Target, a DUF968 domain-containing protein from Rhodobacterales: MDGNGMNARLGNLAGKPSLGLKQPKAKARPDYLDAVRQMPCIICEEWGLVQASRTEAHHVFHGRFSQRKTPDEMAVPLCLDHHEGNGPDKTKIAIHLAKTEWREVYGNDFDYTPRIQDRLRHLLEK

Starting binder, a nanobody (VHH) of 123 residues: EVQLLESGGGEVQPGGSLRLSCAASGFTISRYIMSWYRQAPGKQREWVSTIFPDGSTEYAESVKGRFTISRDNAKNTLYLQMSSLRAEDTAVYYCAKRRPGPGGYSDEDNFYWGQGTLVTVKP

Backbone model:
């Protein structure tokens, strides 16, 4: 899928807006974040693991373009064990505790965003 | 660099036992989904067993109760203990490591594979 938004080299070559202009901030989407929190943890689901804790909405680290937080619509569902590391299953890797290891085992967090956006397409068409 | 080296295959009589080994390098085996697959001549590669990072295991119905997947984290090695072997178990057995990132369409897209070790159960 080309929908990950991380094709920065092509974006830079494809008629980039003039330098120095600020882009508008992405609109907050609390409805999208609520929907993400209701989904299974994408790592538990993709890796066939038993999910042992509630799902949180994780704003992806990888693919950030500035010091601003990534948009709500890029968030992915992670359980406590895969997100903050404050859940009961210590065999899982928490992205906030071990970003490099998380990437090496599970891949880039932003690579999961298109799957979530596809499932929540009805919210993105509004 | 990910490397998977299977060993322990050979010829065995029906009802016999073998233990397969898969020595892994380039990664820590306990952090990944690790599986055994097998491919009989003229057939598609089929799933045999999986061990998950938390140590839980799953087995194909055809091998349940006869095969045991395990690992030795200190040796970074995956095992398949096979017992009560039958002619239908004859196949090349492959060690498989789950690739990072979102899953693809087929198991061949989702795993790194070893070169395999041949198990032959005599008629």
């Amino acid at each position: 899928m080309d929908g990950n938004g991380m094709n920065a080299r092509l974006g830079n070559l494809a008629g980039k807006p003039s330098l120095g202009l600020k882009q508008p901030k992405a609109k907050a989407r609390p409805d999208y974040l609520d929907a993400v929190r209701q989904m299974p943890c994408i790592i538990c689901e993709e890796w066939g693991l038993v999910q042992a804790s509630r799902t949180e909405a994780h704003h992806v680290f990888h693919g950030r373009f500035s010091q601003r937080k990534t948009p709500d619509e890029m968030a992915v569902p992670l359980c406590l064990d895969h997100h903050e590391g404050n859940g009961p299953d210590k065999t899982k890797i928490a992205i906030h505790l071990a970003k490099t290891e998380w990437r090496e085992v599970y891949g880039n967090d932003f690579d999961y965003t298109p799957r979530i956006q596809d499932r929540l397409r009805h919210l993105l068409e509004k | 660099e990910v490397q998977l080296l299977e060993s322990g295959g050979g010829e065995v009589q029906p009802g016999g036992s073998l233990r397969l080994s898969c020595a892994a390098s380039g990664f820590t085996i306990s952090r990944y989904i690790m599986s055994w697959y097998r491919q009989a001549p003229g057939k598609q590669r089929e799933w045999v067993s999986t061990i998950f990072p938390d140590g839980s295991t799953e087995y194909a119905e055809s091998v349940k109760g006869r095969f045991t997947i395990s690992r030795d984290n200190a040796k970074n090695t995956l095992y398949l203990q096979m017992s009560s072997l039958r002619a239908e178990d004859t196949a090349v057995y492959y060690c498989a490591k789950r690739r990072p990132g979102p899953g693809g369409y087929s198991d061949e897209d989702n795993f790194y594979w070893g070169q395999g070790t041949l198990v032959t159960v005599k008629p």

Numbering runs sequentially along each chain, without an antibody scheme. All structures and binding effects here are computed rather than measured, and they may be mistaken.

The site combines helical residues of the target with neighbouring loops. In the starting design, binder R98 forms a salt bridge with target E46, hydrogen bonds to its backbone and rests against target W47. Further along CDR3, the backbone of binder G101 hydrogen bonds to target Y106 and Y112, binder P102 lies against target D111, Y112 and R115, and the backbone of binder G103 bonds to target E46 and R115. From CDR1, R31 pairs with target E101, Y32 meets target E104 and V105, and I33 touches target W47. From CDR2, F52 and P53 cover the target loop at G48 and L49. Mutations are always in the binder, and each mutant is built on and compared with the incumbent, the best design so far.

For the R98W/P102G mutant, predicted binding to the target deteriorates sharply. Tryptophan cannot replace the charge that binder R98 offers target E46, and glycine lacks the ring that binder P102 sets against target D111, Y112 and R115. No reliable pose emerges, so these losses are inferred from chemistry. The starting design remains the incumbent.

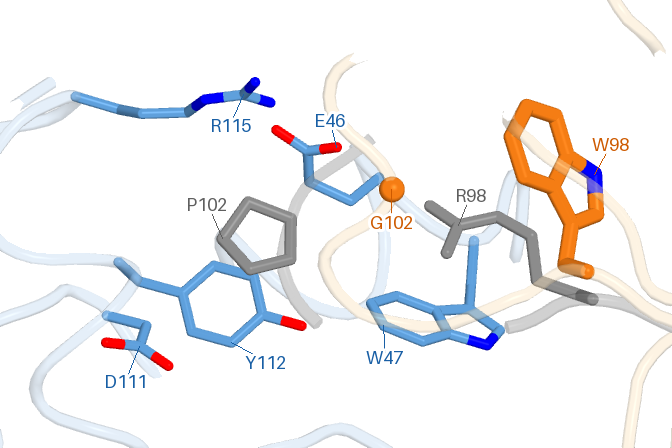
R98W/P102G laid onto the incumbent's pose near target E46, W47, D111, Y112 and R115, with old side chains gray, new ones orange and target residues blue. Dashes in these pictures mark polar contacts in a single prediction; the description keeps to bonds found in a majority of the models.

Relative to the incumbent, R98W/P100V is predicted to make the nanobody a far poorer binder. The arginine is removed again, this time with binder P100, which only grazes target W47 and the stretch from R103 to G107. Proline restricts the backbone, so it may shape CDR3 even where it touches little. The mutant cannot be placed with confidence and is dropped.

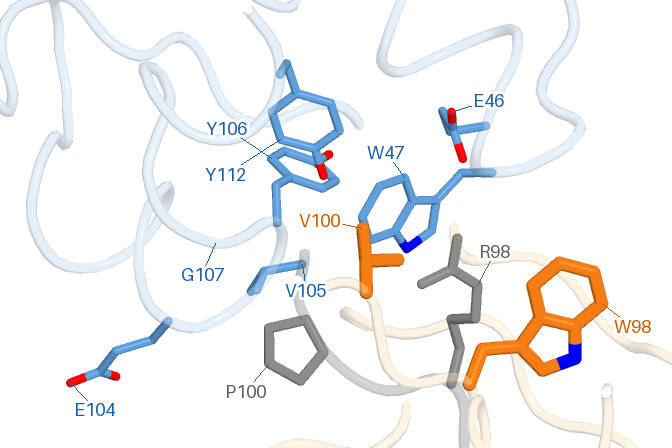
R98W/P100V overlaid on the incumbent's pose, with target E46, W47, E104 to G107 and Y112.

The model suggests that P53Q/R98W leaves affinity for the target much lower than before. Binder P53, which leans on target L49, becomes a flexible polar residue, and the pose is again uncertain. R98W is common to all the losses so far, which casts suspicion on a bulky neutral ring beside target E46, although it has always had a partner mutation.

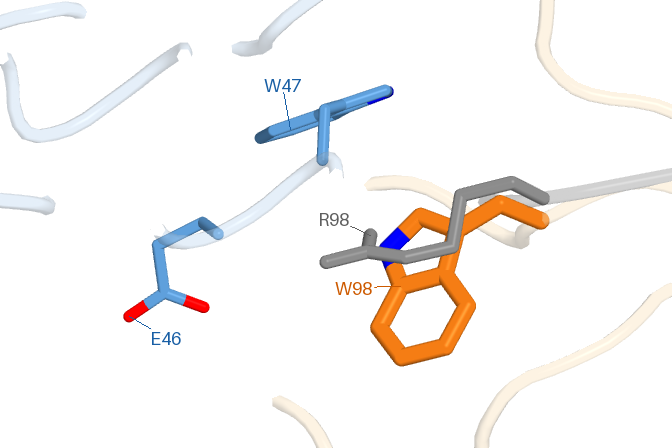
R98W on the incumbent's pose, beside target E46 and W47.

With F52T/P100W, the nanobody is expected to bind far more weakly than the incumbent. Threonine offers much less nonpolar surface than binder F52 spreads over target G48 and L49, while tryptophan puts a large ring in place of a compact proline in CDR3. Either could be responsible, and there is no dependable pose to distinguish them.

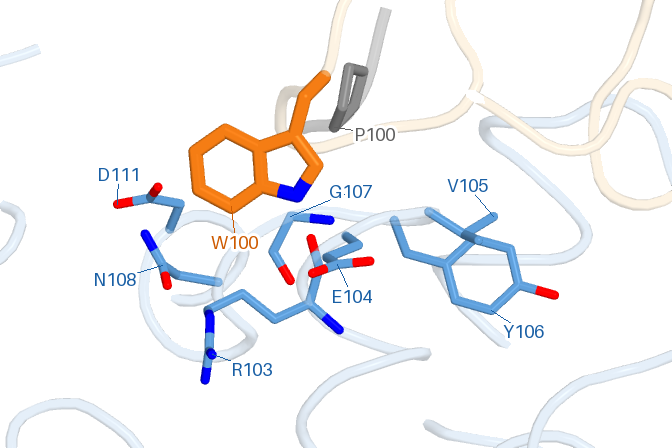
P100W set onto the incumbent's pose, along target R103 to N108 and D111.

Y32I/G101W is computed to be a much worse binder. Isoleucine cannot make the side-chain hydrogen bond that a tyrosine at binder position 32 can offer the backbone of target E104. Binder G101 lies backbone to backbone with target Y106, a close approach that plausibly leaves no room for tryptophan. The model settles on no clear arrangement for this mutant.

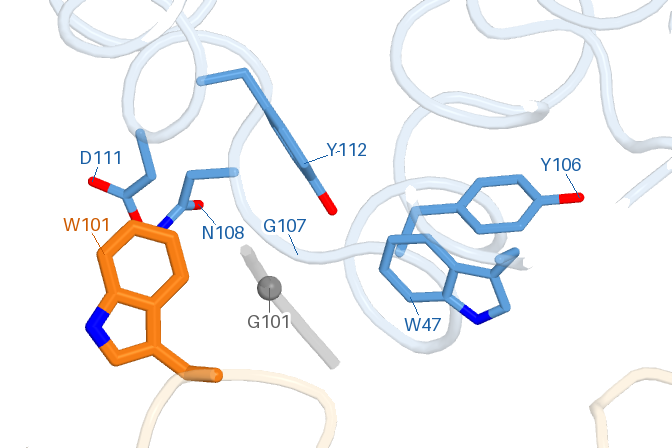
G101W superimposed on the incumbent's pose, among target W47, Y106, G107, D111 and Y112.

For the P102L/G103N mutant, modelled binding falls steeply. Leucine keeps binder position 102 nonpolar but gives up the rigid ring against target Y112 and its neighbours. Asparagine adds a side chain where the binder backbone approaches target E46 and R115. A distorted turn is a reasonable guess, though no trustworthy pose confirms it.

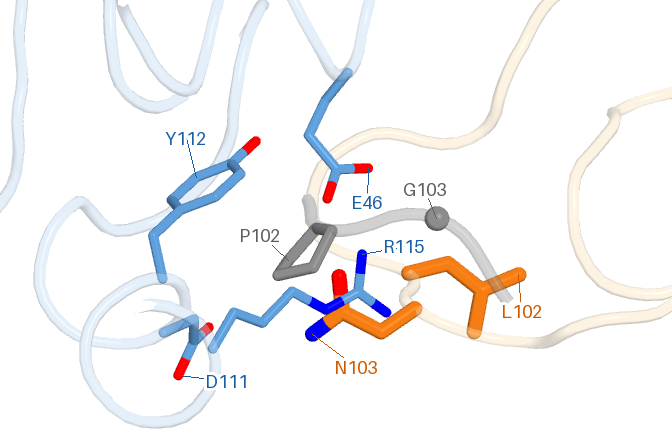
P102L/G103N laid onto the incumbent's pose, with target E46, D111, Y112 and R115.

Compared with the incumbent, R98S/P102G gives a far poorer predicted binder, also without a credible pose. Serine is short and uncharged, so it is unlikely to reproduce the arginine's contacts with target E46 and W47. Excess bulk cannot explain this result, but the missing proline at binder position 102 could explain it as readily as the missing arginine.

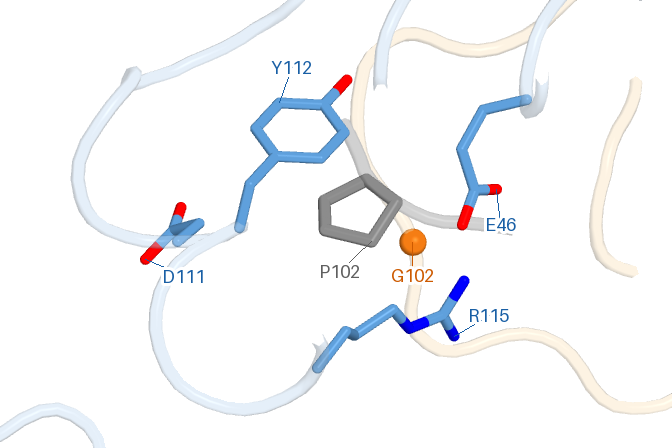
P102G on the incumbent's pose, facing target E46, D111, Y112 and R115.

The model suggests that R98K/G104R leaves affinity higher than before. Binder K98 still rests on target W47 but loses both the salt bridge and the hydrogen bond to target E46. Binder position 104, previously without a stable contact, now forms a salt bridge with target E45 and lies along E46, although it also comes near the like charge of target R119. Next door, binder Y105 gains a backbone hydrogen bond with target E46 and settles against target W47 and G48, while binder G103 loses its bond to target R115.

The long arginine seems to suit this acidic patch and may draw the adjacent backbone in. The mutations arrive together, so neither takes sole credit, but the salt bridge from binder position 98 is evidently dispensable in this setting. This mutant becomes the incumbent.

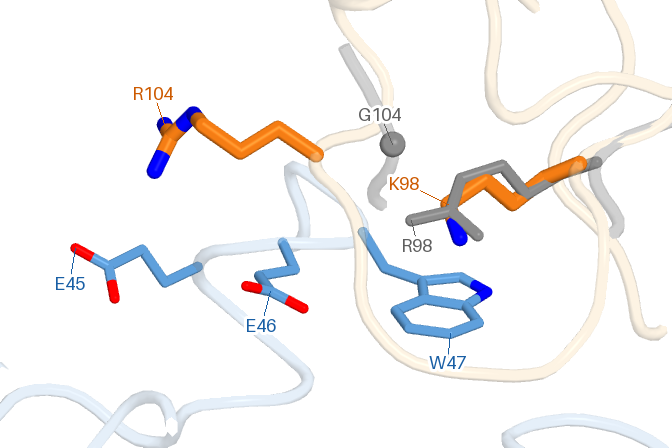
R98K/G104R with target E45, E46 and W47.

With P102H/R104K, the nanobody is expected to be a far poorer binder than the new incumbent. Histidine brings a larger, polar ring to the spot against target D111, Y112 and R115. Lysine keeps the positive charge facing target E45, but has less reach and fewer hydrogen bond donors than arginine. The pose is unresolved, and neither mutation is kept.

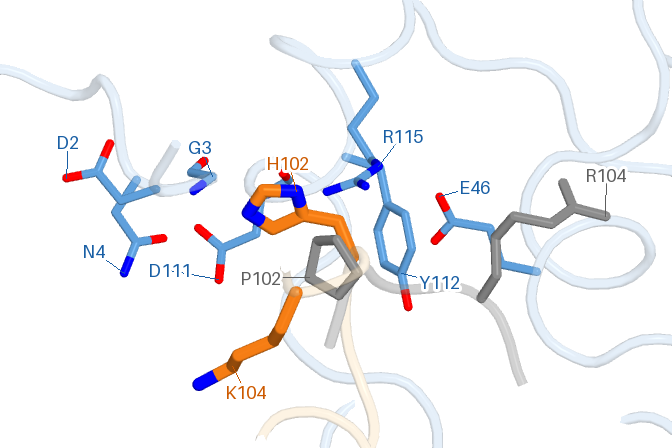
P102H/R104K overlaid on the incumbent's pose, with target D2 to N4, E46, D111, Y112 and R115.

D54Q/P102V comes out as a much worse binder in the prediction. Binder D54 touches target T91 and sits near the like charge of target D89, so a neutral amide could relieve some repulsion. No such benefit shows alongside valine at binder position 102, and no firm pose is found. Glycine, leucine, histidine and valine there have all accompanied large losses, suggesting that the proline's constrained backbone matters.

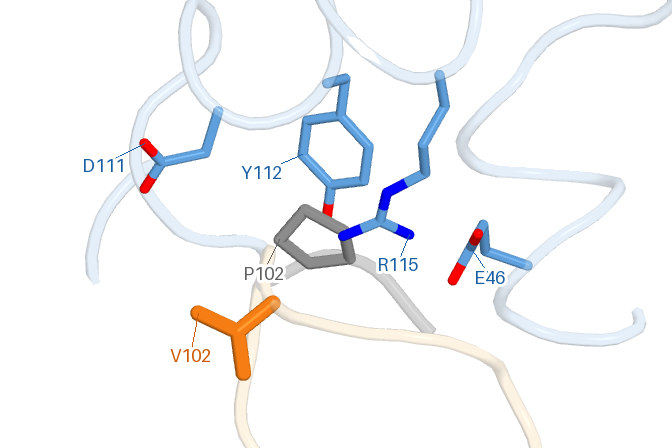
P102V beside target E46, D111, Y112 and R115.

For the E58Q/R104G mutant, binding is predicted to deteriorate. Returning binder position 104 to glycine removes the salt bridge with target E45, and the pose shifts. Binder Y105 loses its backbone bond to target E46, binder K98 leaves target W47, and binder D54 leaves target T91. The gains apparently do not compensate: binder Q58 touches target M1 where the glutamate had no lasting contact, binder F52 reaches target W47, and binder G103 regains its bond to target R115.

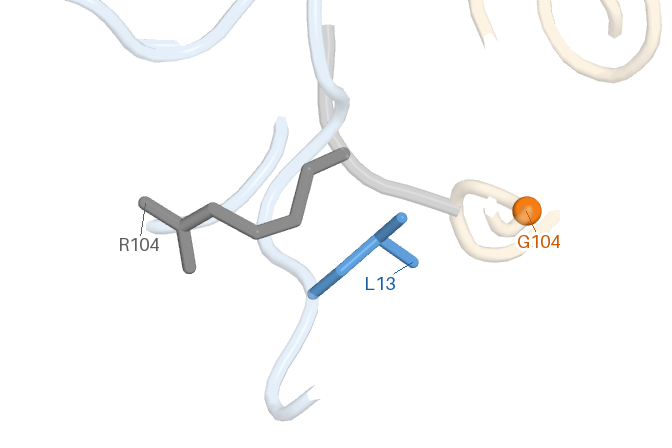
R104G with the incumbent laid onto the mutant's pose, and target L13 drawn.

Relative to the incumbent, F52N/G103A makes the nanobody a poorer binder in the model. Binder N52 keeps contact with target L49 but no longer covers G48. Binder A103 retains the backbone bond to target E46 and adds one to R115, yet binder R104 loses its salt bridge with target E45 and binder Y105 its backbone bond with target E46. Even a methyl group may displace this part of CDR3, though the lost aromatic ring could also contribute.

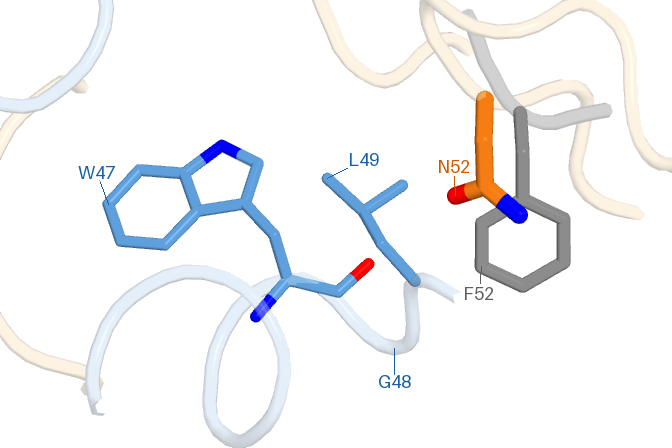
F52N next to target W47, G48 and L49.

The model suggests that Y32N/S106T leaves affinity much higher than before. Binder Y32 had a hydrogen bond to the backbone of target E104 and lay against target V105, whereas N32 only brushes V105. Neither serine nor threonine at binder position 106 holds a steady contact. The visible gain is a hydrogen bond from binder R31 to the backbone of target T91. A smaller neighbour may let R31 settle better, but the contacts do not account for so large a change. Both mutations join R98K/G104R in the incumbent.

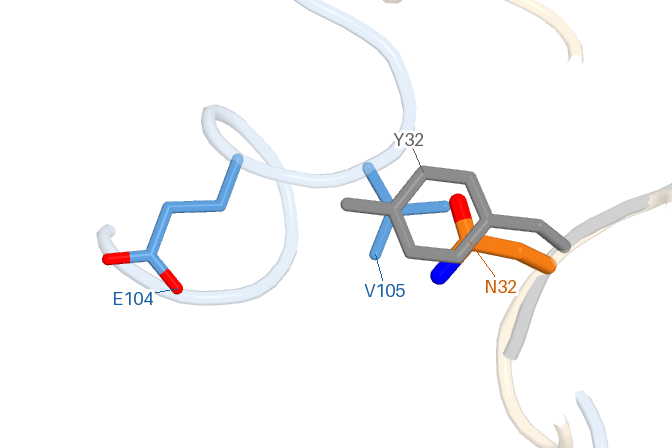
Y32N with target E104 and V105.

With P53A/P100L, binding is expected to be far weaker than the incumbent's. Both binder prolines make only glancing contact, P53 with target L49 and T91, and P100 with target R103 to G107. Replacing them nevertheless leaves no convincing pose, which fits a role for one or both in holding a loop in shape.

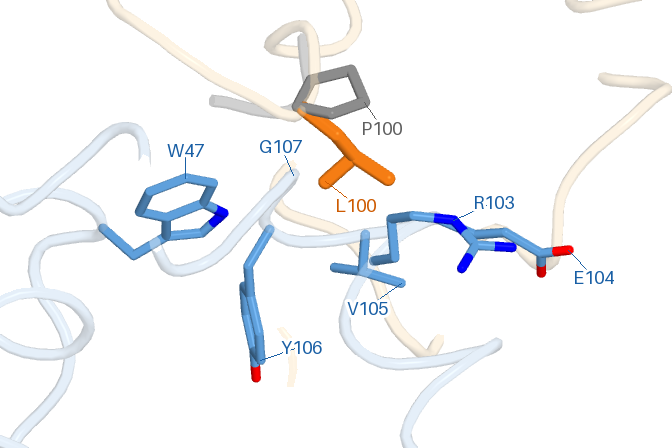
P100L set onto the incumbent's pose, near target W47 and R103 to G107.

P53A/G101Y is predicted to be a much worse binder. Binder A53 loses the proline's light contact with the target. Binder Y101 gives up the glycine's backbone hydrogen bonds to target Y106 and Y112, and merely skims those residues and target W47 and D111. Despite the aromatic surroundings, the added ring appears to obstruct the backbone's approach without packing usefully.

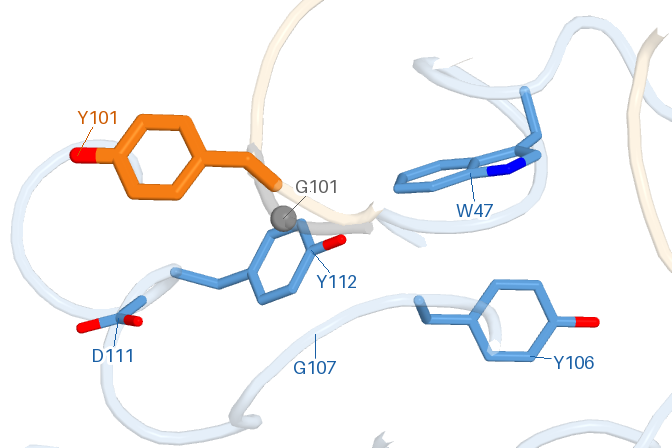
G101Y among target W47, Y106, G107, D111 and Y112.

For the P100N/G101L mutant, computed binding declines. Binder N100 makes more contact than the proline did, hydrogen bonding to the backbone of target E104 and resting on target V105. Binder L101, however, loses the backbone bonds to target Y106 and Y112, just as tyrosine did. The new contacts seem not to repay that loss, and the incumbent stays.

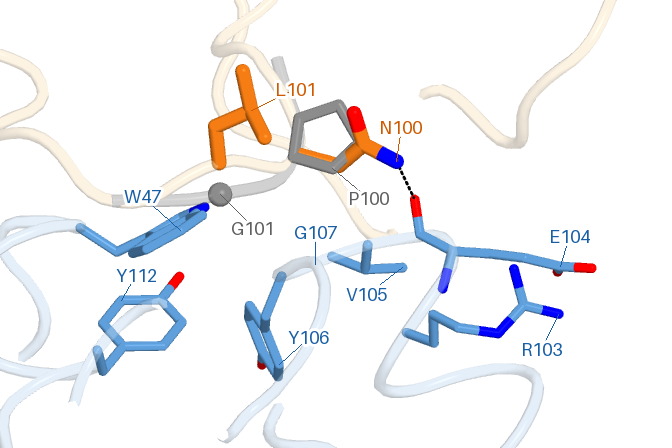
P100N/G101L with target W47, R103 to G107 and Y112.

Against the incumbent, N32Y/R104G yields a far poorer predicted binder. Both mutations restore starting residues. Binder Y32 recovers its contacts with target E104 and V105, while binder R31 loses its hold on target T91 and I93. Binder G104 has no salt bridge to target E45 and hardly meets E46. The backbone bond from binder Y105 to target E46 disappears as it did in the earlier R104G mutant, supporting the idea that the arginine helps seat its neighbour.

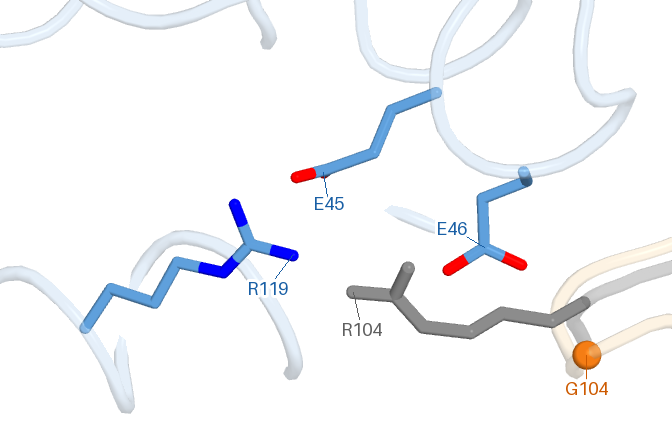
R104G near target E45, E46 and R119.

The model suggests that N32Y/E58Q leaves affinity lower than before. Binder position 58 has no stable contact as either residue. The tyrosine again engages target E104 and V105, and binder R31 again loses its hydrogen bond to target T91. Because binder T106 and R104 are retained, this points toward position 32, although an effect of E58Q cannot be excluded. Neither mutation is carried forward.

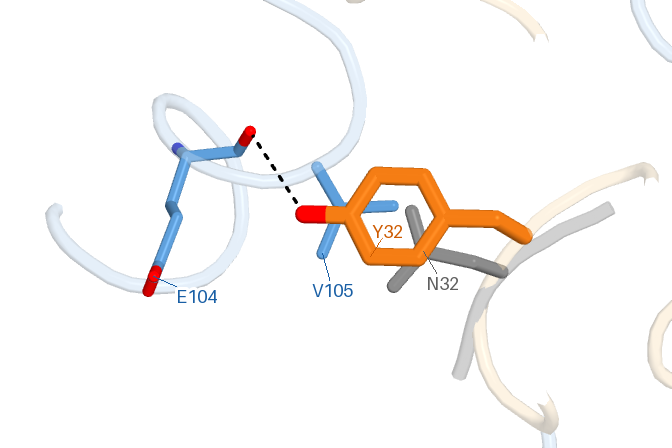
N32Y beside target E104 and V105.

The best design overall is Y32N/R98K/G104R/S106T, which has a confidently modelled interface and is predicted to bind far better than the start: EVQLLESGGGEVQPGGSLRLSCAASGFTISRNIMSWYRQAPGKQREWVSTIFPDGSTEYAESVKGRFTISRDNAKNTLYLQMSSLRAEDTAVYYCAKKRPGPGRYTDEDNFYWGQGTLVTVKP

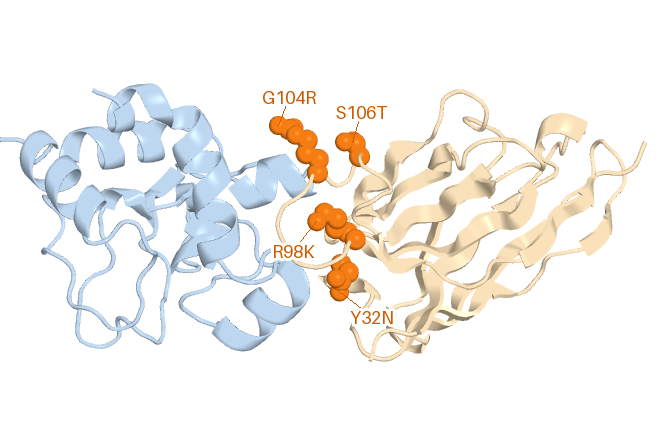
The whole final complex, with the target pale blue, the binder pale orange and the side chains of Y32N/R98K/G104R/S106T as orange spheres.

The predictions favor a binder whose CDR3 brings its backbone right up to this target. That means glycine at binder position 101 for hydrogen bonds to target Y106 and Y112, proline at 102 against target D111, Y112 and R115, and glycine at 103 beside target E46, with binder P100 perhaps supporting the turn. They favor arginine at binder position 104 to pair with target E45, followed by binder Y105 bonding to the backbone of target E46 and covering W47 and G48. Binder K98 and I33 also supply nonpolar surface for target W47, and the aromatic binder F52 does so for target G48 and L49. In CDR1, they favor a long, positive R31 reaching target E101, T91 and I93, with asparagine preferred to tyrosine beside it at position 32.

The predictions disfavor side chains at binder positions 101 and 103, replacement of the loop prolines, tryptophan at 98 and loss of the arginine at 104, though each of these is inferred from paired mutations. An added contact is not enough to improve predicted binding: several mutants gain one while losing a backbone hydrogen bond or salt bridge nearby, and fare worse.